Researcher: The target is large ribosomal subunit protein bL21 from Deinococcus geothermalis: MFAIIQSGGKQYRVQEGDVVRVETLKGEAGDKLELKPILVGGNDTLLGDEAARFTVNAEIVEHGLGKKIYIRKYKSGIQYRRRNGHRQPYTAIRITSIA

The starting nanobody, numbered sequentially along its chain, is: EVQLVESGGGLVQAGDSLRLSCTASGRTDSILTMAWFRQAPGKEREFVSVILIEFGIGDYADSVRGRFSISADSAKNTVYLQMNSLKPEDTAVYYCAVIDPDLLLDMKKAKAVAHWGQGTQVTVSS

In silico complex, binder last:
């Protein structure tokens, strides 16, 4: 059994036991979350209000920063070849059950 | 803003097939769920099919299940509706739709639509 949840403008396919990095959420490590799936899959596939009868239970594991990315800048000439590093904030959640 | 361009409608005979397509343009970075609705003369718009475009997983109204197939090309923000075994009762204007991300529980209802296409006519003669 898997579910698809939507959080922070993105959709995530999740199963019980998964740790998933999502867009930042408020709360502390150990806080419990109840999320509504938009899809539940298994033997049958349920979408929308049929999927919403299920609950995706999760727990906040941590907040952190992701992989560093570089923003490339172009302007005339070599003098503008500086790199700006950036890391995307995330919240890691553990999926404890889908029911 | 988001613009939706449908194509593929036309006049066909019962039992024939048609393939509709819809391409989204503009502010497409937040588009995750798209759908097809249809409106026959004198009726309200009714749900036909919906798809989660990143995952290619969708669902259908009971009246078209087994005959219609929805698919997506997420790289192009394009969805397709393959309509097989067409019947006269499938005659309608078919609308492409983007579902409001805040109304996903109602994704099979017209009230959840954030953006509509212009529509494309499908006419199935007996």
């Amino acid at each position: 059994m898997f579910a698809i949840i939507q959080s922070g403008g993105k959709q995530y396919r999740v199963q019980e036991g998964d740790v998933v990095r999502v867009e930042t959420l408020k709360g502390e490590a150990g806080d419990k979350l109840e999320l509504k799936p938009i899809l539940v899959g298994g033997n049958d596939t349920l979408l929308g209000d049929e999927a919403a009868r299920f609950t995706v239970n999760a727990e906040i594991v941590e907040h952190g920063l992701g992989k560093k990315i570089y923003i490339r800048k172009y302007k005339s000439g070599i003098q503008y070849r500086r790199r700006n590093g950036h890391r995307q904030p995330y919240t890691a959640i553990r999926i404890t059950s889908i029911a | 803003e988001v613009q939706l361009v449908e194509s593929g409608g036309g006049l066909v005979q019962a039992g024939d097939s048609l393939r509709l397509s819809c391409t989204a343009s503009g502010r497409t970075d937040s588009i995750l769920t798209m759908a097809w609705f249809r409106q026959a003369p004198g009726k309200e718009r009714e749900f036909v099919s919906v798809i989660l475009i990143e995952f290619g997983i969708g669902d259908y109204a009971d009246s078209v299940r087994g005959r219609f197939s929805i698919s997506a090309d997420s790289a192009k923000n394009t969805v397709y509706l393959q309509m097989n075994s067409l019947k006269p009762e499938d005659t309608a204007v078919y609308y492409c739709a983007v579902i409001d991300p805040d109304l996903l529980l109602d994704m099979k209802k017209a009230k959840a639509v954030a953006h509509w296409g212009q529509g494309t006519q499908v006419t199935v003669s007996s």

Where does it sit?

Modeller: Against target strands bearing hydrophobic Phe2, Ile4, Ile38, Leu39 and Leu47 alongside polar Gln6 and Gln11, and against the stretch from Gly48 to Ala52. Every structure and effect here is computed from a structure prediction, not measured. Each round edits the reference, the best nanobody so far.

Researcher: Does Leu105Met, in CDR3, bind tighter or looser than the reference?

Modeller: Neither; predicted affinity is about equal. Methionine keeps leucine's backbone hydrogen bond to target Asp49 and its contact with Ala52. Added packing against Asp49 brings no evident benefit.

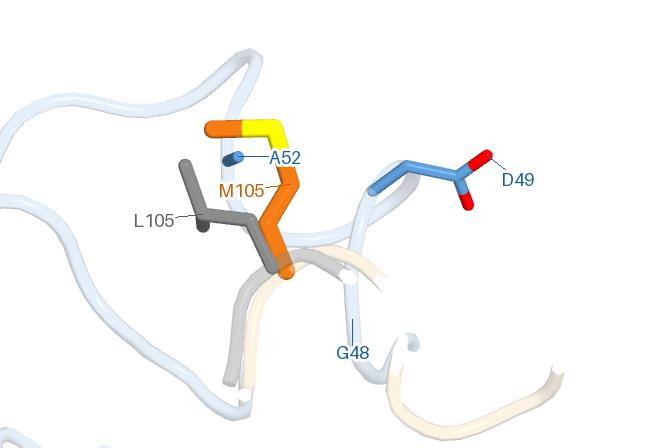
Leu105Met beside target Gly48, Asp49 and Ala52, with the old side chain gray, the new one orange and target residues blue. In every panel, a dashed line is a polar contact in that particular model; the text follows the consensus of the predictions, so the two can differ.

Researcher: Give me a call on Leu105Ser + Lys109Arg: keep, cut or indifferent?

Modeller: Indifferent; modelled binding is flat. Serine loses target Ala52 but retains the Asp49 bond, which needs only backbone. Neither residue at 109 steadily contacts the target. The bond from binder Pro101 to target Gln6 also goes, apparently at little cost.

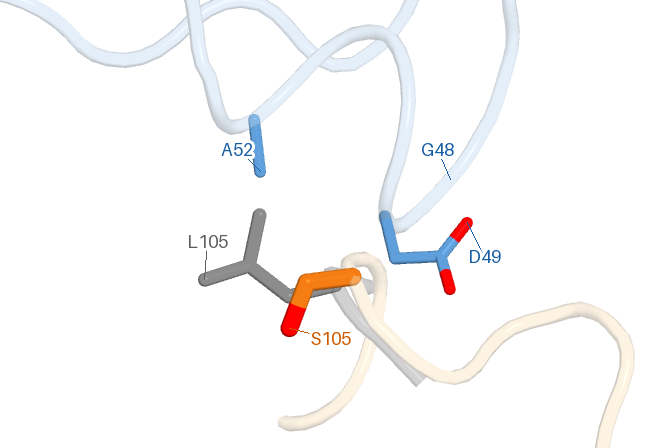
Leu105Ser near target Gly48, Asp49 and Ala52.

Researcher: Would Leu52Phe, in CDR2, leave binding unaffected?

Modeller: Yes, essentially, in the prediction. Leucine lies against target Ile4, Ile38 and Leu39, and the larger ring also reaches Gln11 and Leu47. That wider coverage brings no net gain here, so leucine stays.

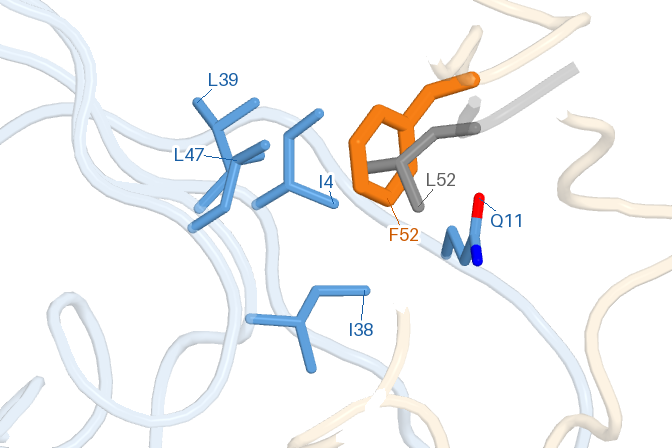
Leu52Phe among target Ile4, Gln11, Ile38, Leu39 and Leu47.

Researcher: Is Leu32Thr + Ile57Val tighter or looser?

Modeller: Looser, as predicted. In CDR1, threonine gains a hydrogen bond to target Gln11 but loses Lys10. In CDR2, the shorter valine keeps target Leu39 but loses Phe2. Reduced hydrophobic contact may be the cost, though either edit could be responsible.

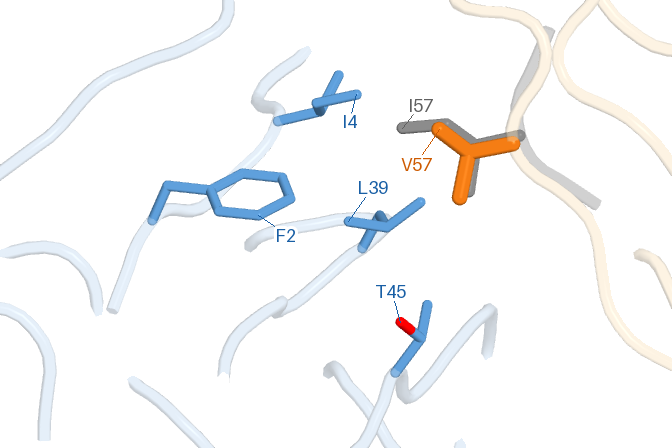
Ile57Val near target Phe2, Ile4 and Leu39.

Researcher: Keep or cut Phe55Asp + Ile57Asn + Pro101Phe + Lys108Met?

Modeller: Cut; predicted binding worsens greatly, and the nanobody cannot be placed reliably. Binder Phe55 covered target Ile4 and Gln11 through Arg13, while Ile57 covered Phe2 and Leu39. Making both polar plausibly strips away hydrophobic contact, but the CDR3 edits could contribute too.

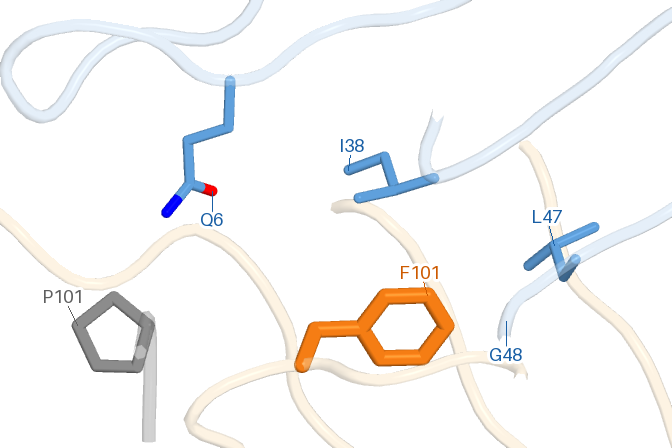
Pro101Phe, overlaid on the earlier design's pose, near target Gln6, Ile38, Leu47 and Gly48.

Researcher: Is it true that Leu32Met leaves binding unaffected?

Modeller: Yes, computed binding hardly moves. Methionine stays against target Gln11 and gives up Lys10, suggesting that the Lys10 contact is dispensable.

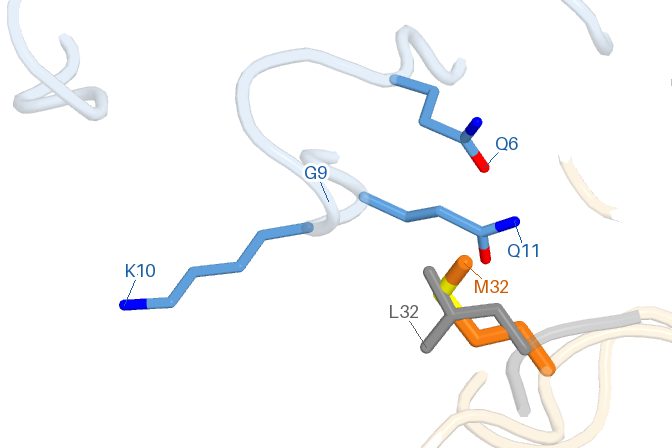
Leu32Met near target Lys10 and Gln11.

Researcher: Tighter or looser with Leu32Tyr + Leu105His + Met107Ile + Lys111Glu?

Modeller: Predicted to be looser. Tyrosine hydrogen-bonds to the backbone of target Gly9, but histidine trades the Asp49 bond and Ala52 contact for Lys36. Isoleucine keeps target Leu47 and loses Gly48, while position 111 stays out of steady contact. Losing the backbone bond may matter, but no edit is isolated.

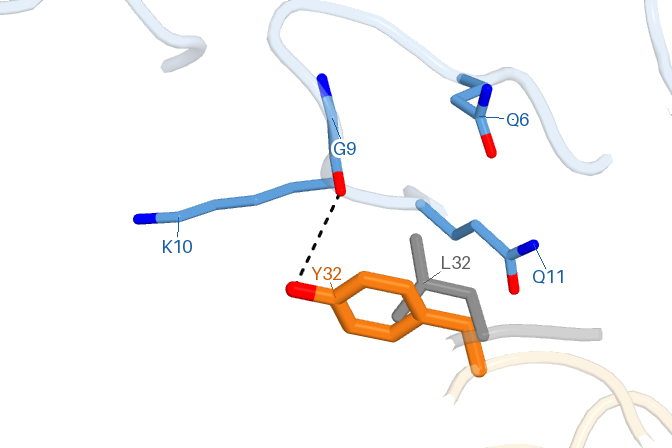
Leu32Tyr near target Gly9, Lys10 and Gln11.

Researcher: What is your call on Leu52Val?

Modeller: Cut; modelled binding falls sharply. Valine only grazes target Ile4 and Leu39 and loses Ile38, while binder Phe55 loses target Tyr12. Since leucine and phenylalanine both serve, valine is probably too short to fill this hydrophobic patch.

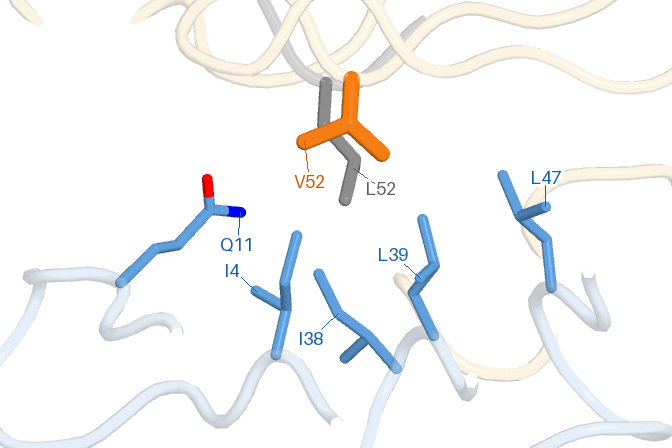
Leu52Val facing target Ile4, Ile38 and Leu39.

Researcher: Would Leu52Tyr + Phe55Tyr + Gly58Thr + Leu105Ile leave binding unaffected?

Modeller: No, expected binding drops steeply, and the binding position becomes uncertain. Tyrosine at 52 might push a hydroxyl into the hydrophobic patch, and threonine might strain CDR2 where glycine sat. With simultaneous edits and no trustworthy structure, those remain guesses.

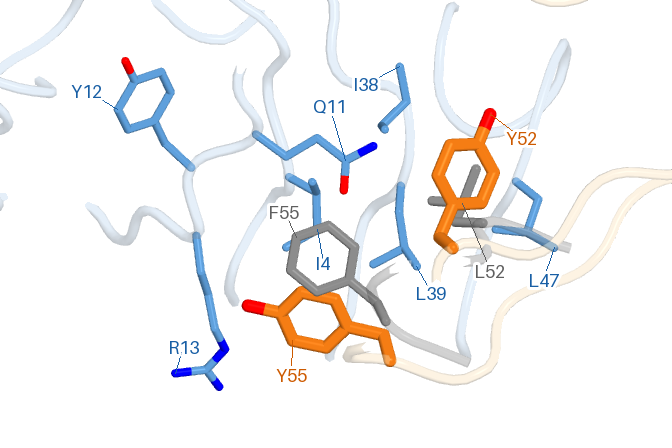
Phe55Tyr and Leu52Tyr near target Ile4, Tyr12, Ile38 and Leu39.

Researcher: Does Pro101Glu, in CDR3, tighten or loosen binding?

Modeller: Neither; the prediction matches the reference. Proline's backbone hydrogen bond to target Gln6 disappears, and glutamate merely brushes Gln6 and Gly9. Again that bond looks expendable.

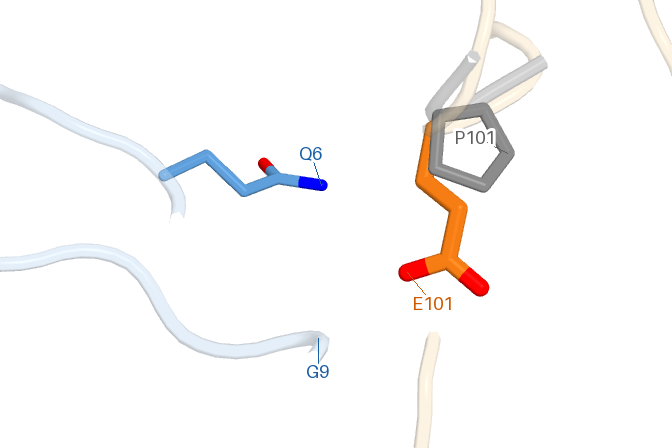
Pro101Glu beside target Gln6 and Gly9.

Researcher: Keep, cut or indifferent on Gly58Glu + Leu105Lys?

Modeller: Cut; predicted binding is much worse. Glutamate, like glycine, scarcely reaches target Leu47. Lysine keeps the Asp49 bond and loses Ala52, as serine did without harm, so the contacts don't explain the drop. Either new charge, or the loss of glycine's flexibility, could be involved.

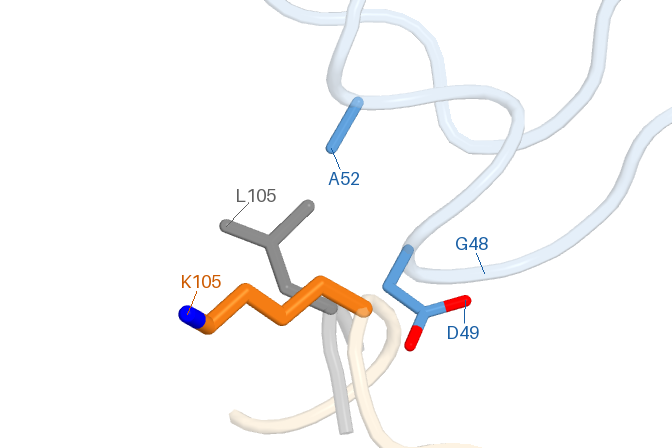
Leu105Lys near target Gly48, Asp49 and Ala52.

Researcher: Is binding unaffected by Ile57Phe + Asp59Leu + Pro101Phe + Lys108Pro?

Modeller: No, it is predicted to fall heavily, with no dependable placement. Binder Ile57 met target Phe2 and Leu39, and binder Asp59 met Leu47. A ring at 57 might crowd that surface, and moving proline could reshape CDR3. Pro101Phe appeared in an earlier large drop too, but never alone.

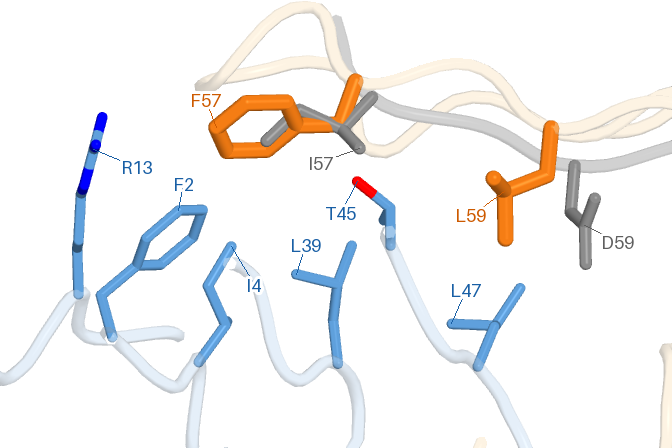
Ile57Phe and Asp59Leu near target Phe2, Leu39 and Leu47.

Researcher: Is Leu32Lys + Glu54Asp + Asp59Thr + Leu104Trp tighter or looser?

Modeller: Tighter in the prediction, so this becomes the reference. In CDR3, Leu104 touched target Gln6 and Ile38; tryptophan leaves Gln6 and spreads over Lys36, Pro37, Ile38, Gly48 and Ala52. Thr59 keeps target Leu47 while removing a negative charge near target Glu50. Lys32 still meets target Gln11, and Asp54 has no steady partner. Broader burial and less repulsion are plausible causes, but the credit belongs to the set.

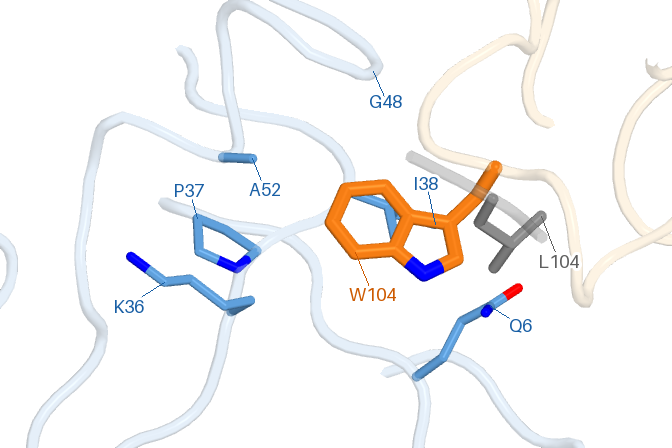
Leu104Trp among target Lys36, Pro37, Ile38, Gly48 and Ala52.

Researcher: Your call on Leu52Phe + Phe55Val?

Modeller: Keep; modelled binding improves, and both edits carry forward. The ring at 52 again adds target Gln11 and Leu47, while valine retains the contacts with Ile4 and Gln11 through Arg13. Binder Lys32 and Thr33 gain hydrogen bonds to target Gln11, and binder Val50 meets Leu47, although binder Ile57 leaves Phe2 and Leu39. Leu52Phe was neutral before, so a smaller neighbour or the previous round's edits may let the ring settle better.

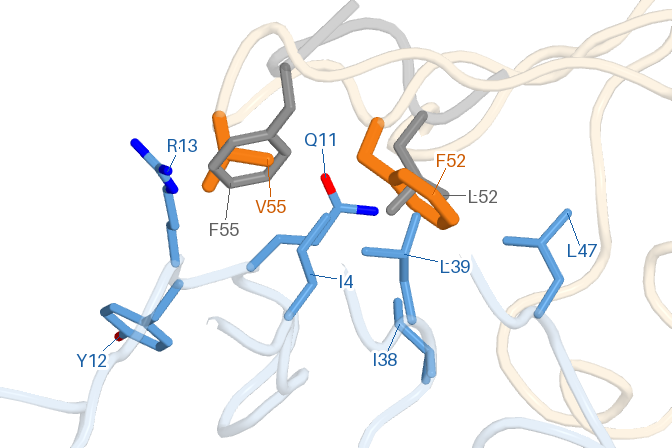
Leu52Phe and Phe55Val against target Ile4, Gln11, Tyr12, Arg13, Ile38, Leu39 and Leu47.

Researcher: Would Met107Ile leave binding unaffected?

Modeller: No, predicted binding rises, making this the reference. Both side chains rest against target Leu47, so the contacts don't explain the gain; stiffer, branched isoleucine may simply fit better. This edit was earlier part of a losing set, which shows how little a group says about each member.

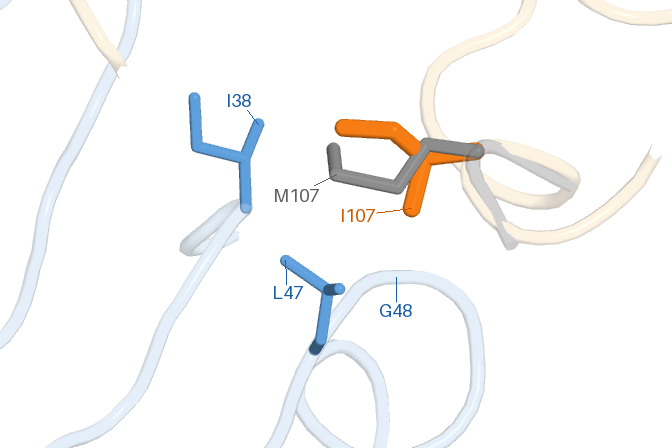
Met107Ile beside target Ile38, Leu47 and Gly48.

Researcher: Tighter or looser with Phe52Leu?

Modeller: Far looser, by the prediction. Leucine keeps target Ile4, Ile38 and Leu39 but gives up Gln11 and Leu47. Binder Phe47, Ile57 and Thr59 also lose target Leu47, Arg13 and Leu39, respectively. The ring, once optional, now seems to support the surrounding interface, so it stays.

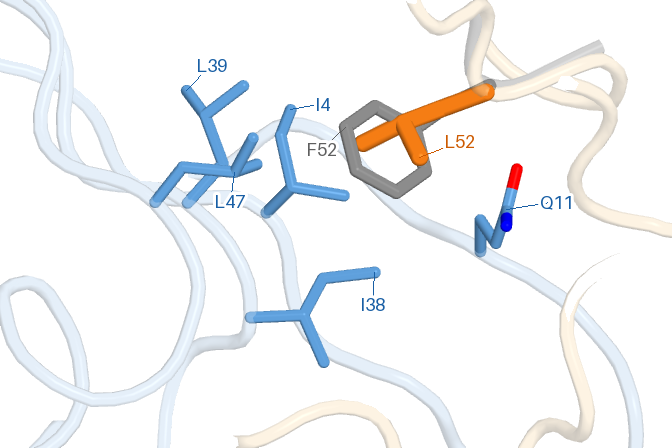
Phe52Leu among target Ile4, Gln11, Ile38, Leu39 and Leu47.

Researcher: Keep or cut Val50Thr, in CDR2?

Modeller: Cut; computed binding worsens greatly. Valine rests against target Leu47, whereas threonine makes no lasting contact. Their shapes are similar, so swapping a methyl for a hydroxyl beside a hydrophobic partner is the likely cost.

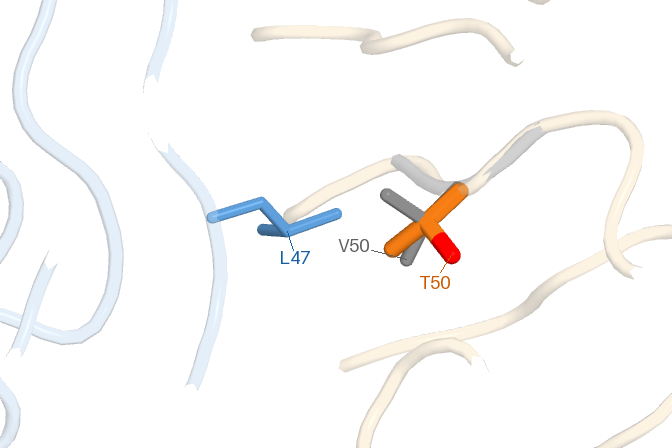
Val50Thr beside target Leu47.

Researcher: Which design is best overall?

Modeller: The one carrying Leu32Lys + Leu52Phe + Glu54Asp + Phe55Val + Asp59Thr + Leu104Trp + Met107Ile. It has a confidently modelled interface and is predicted to bind far better than the start: EVQLVESGGGLVQAGDSLRLSCTASGRTDSIKTMAWFRQAPGKEREFVSVIFIDVGIGTYADSVRGRFSISADSAKNTVYLQMNSLKPEDTAVYYCAVIDPDLWLDIKKAKAVAHWGQGTQVTVSS

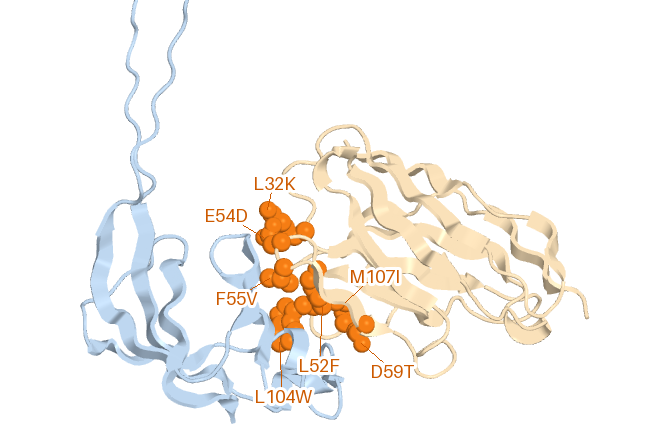
The final complex, with the target pale blue, the binder pale orange and side chains that differ from the start as orange spheres.

Researcher: What does this target want from a binder?

Modeller: The predictions favor close hydrophobic coverage of target Ile4, Ile38, Leu39 and Leu47. The clearest support is for phenylalanine at binder position 52, valine at 50 and isoleucine at 107. Tryptophan at 104, uncharged threonine at 59 and valine at 55 belong to favored combinations, though none is tested alone.

Polar contacts border that core. Binder residues 32, 33, 53 and 54 hydrogen-bond to target Gln11, the backbone at binder 105 pairs with target Asp49, and binder Lys108 forms a salt bridge with target Glu50. Binder positions 32, 101 and 105 tolerate some substitutions.

The predictions argue against shrinking binder position 52 or putting a polar side chain at 50. More tentatively, since the evidence comes from grouped edits, they favor leaving binder Ile57 and Gly58 alone and avoiding phenylalanine at 101.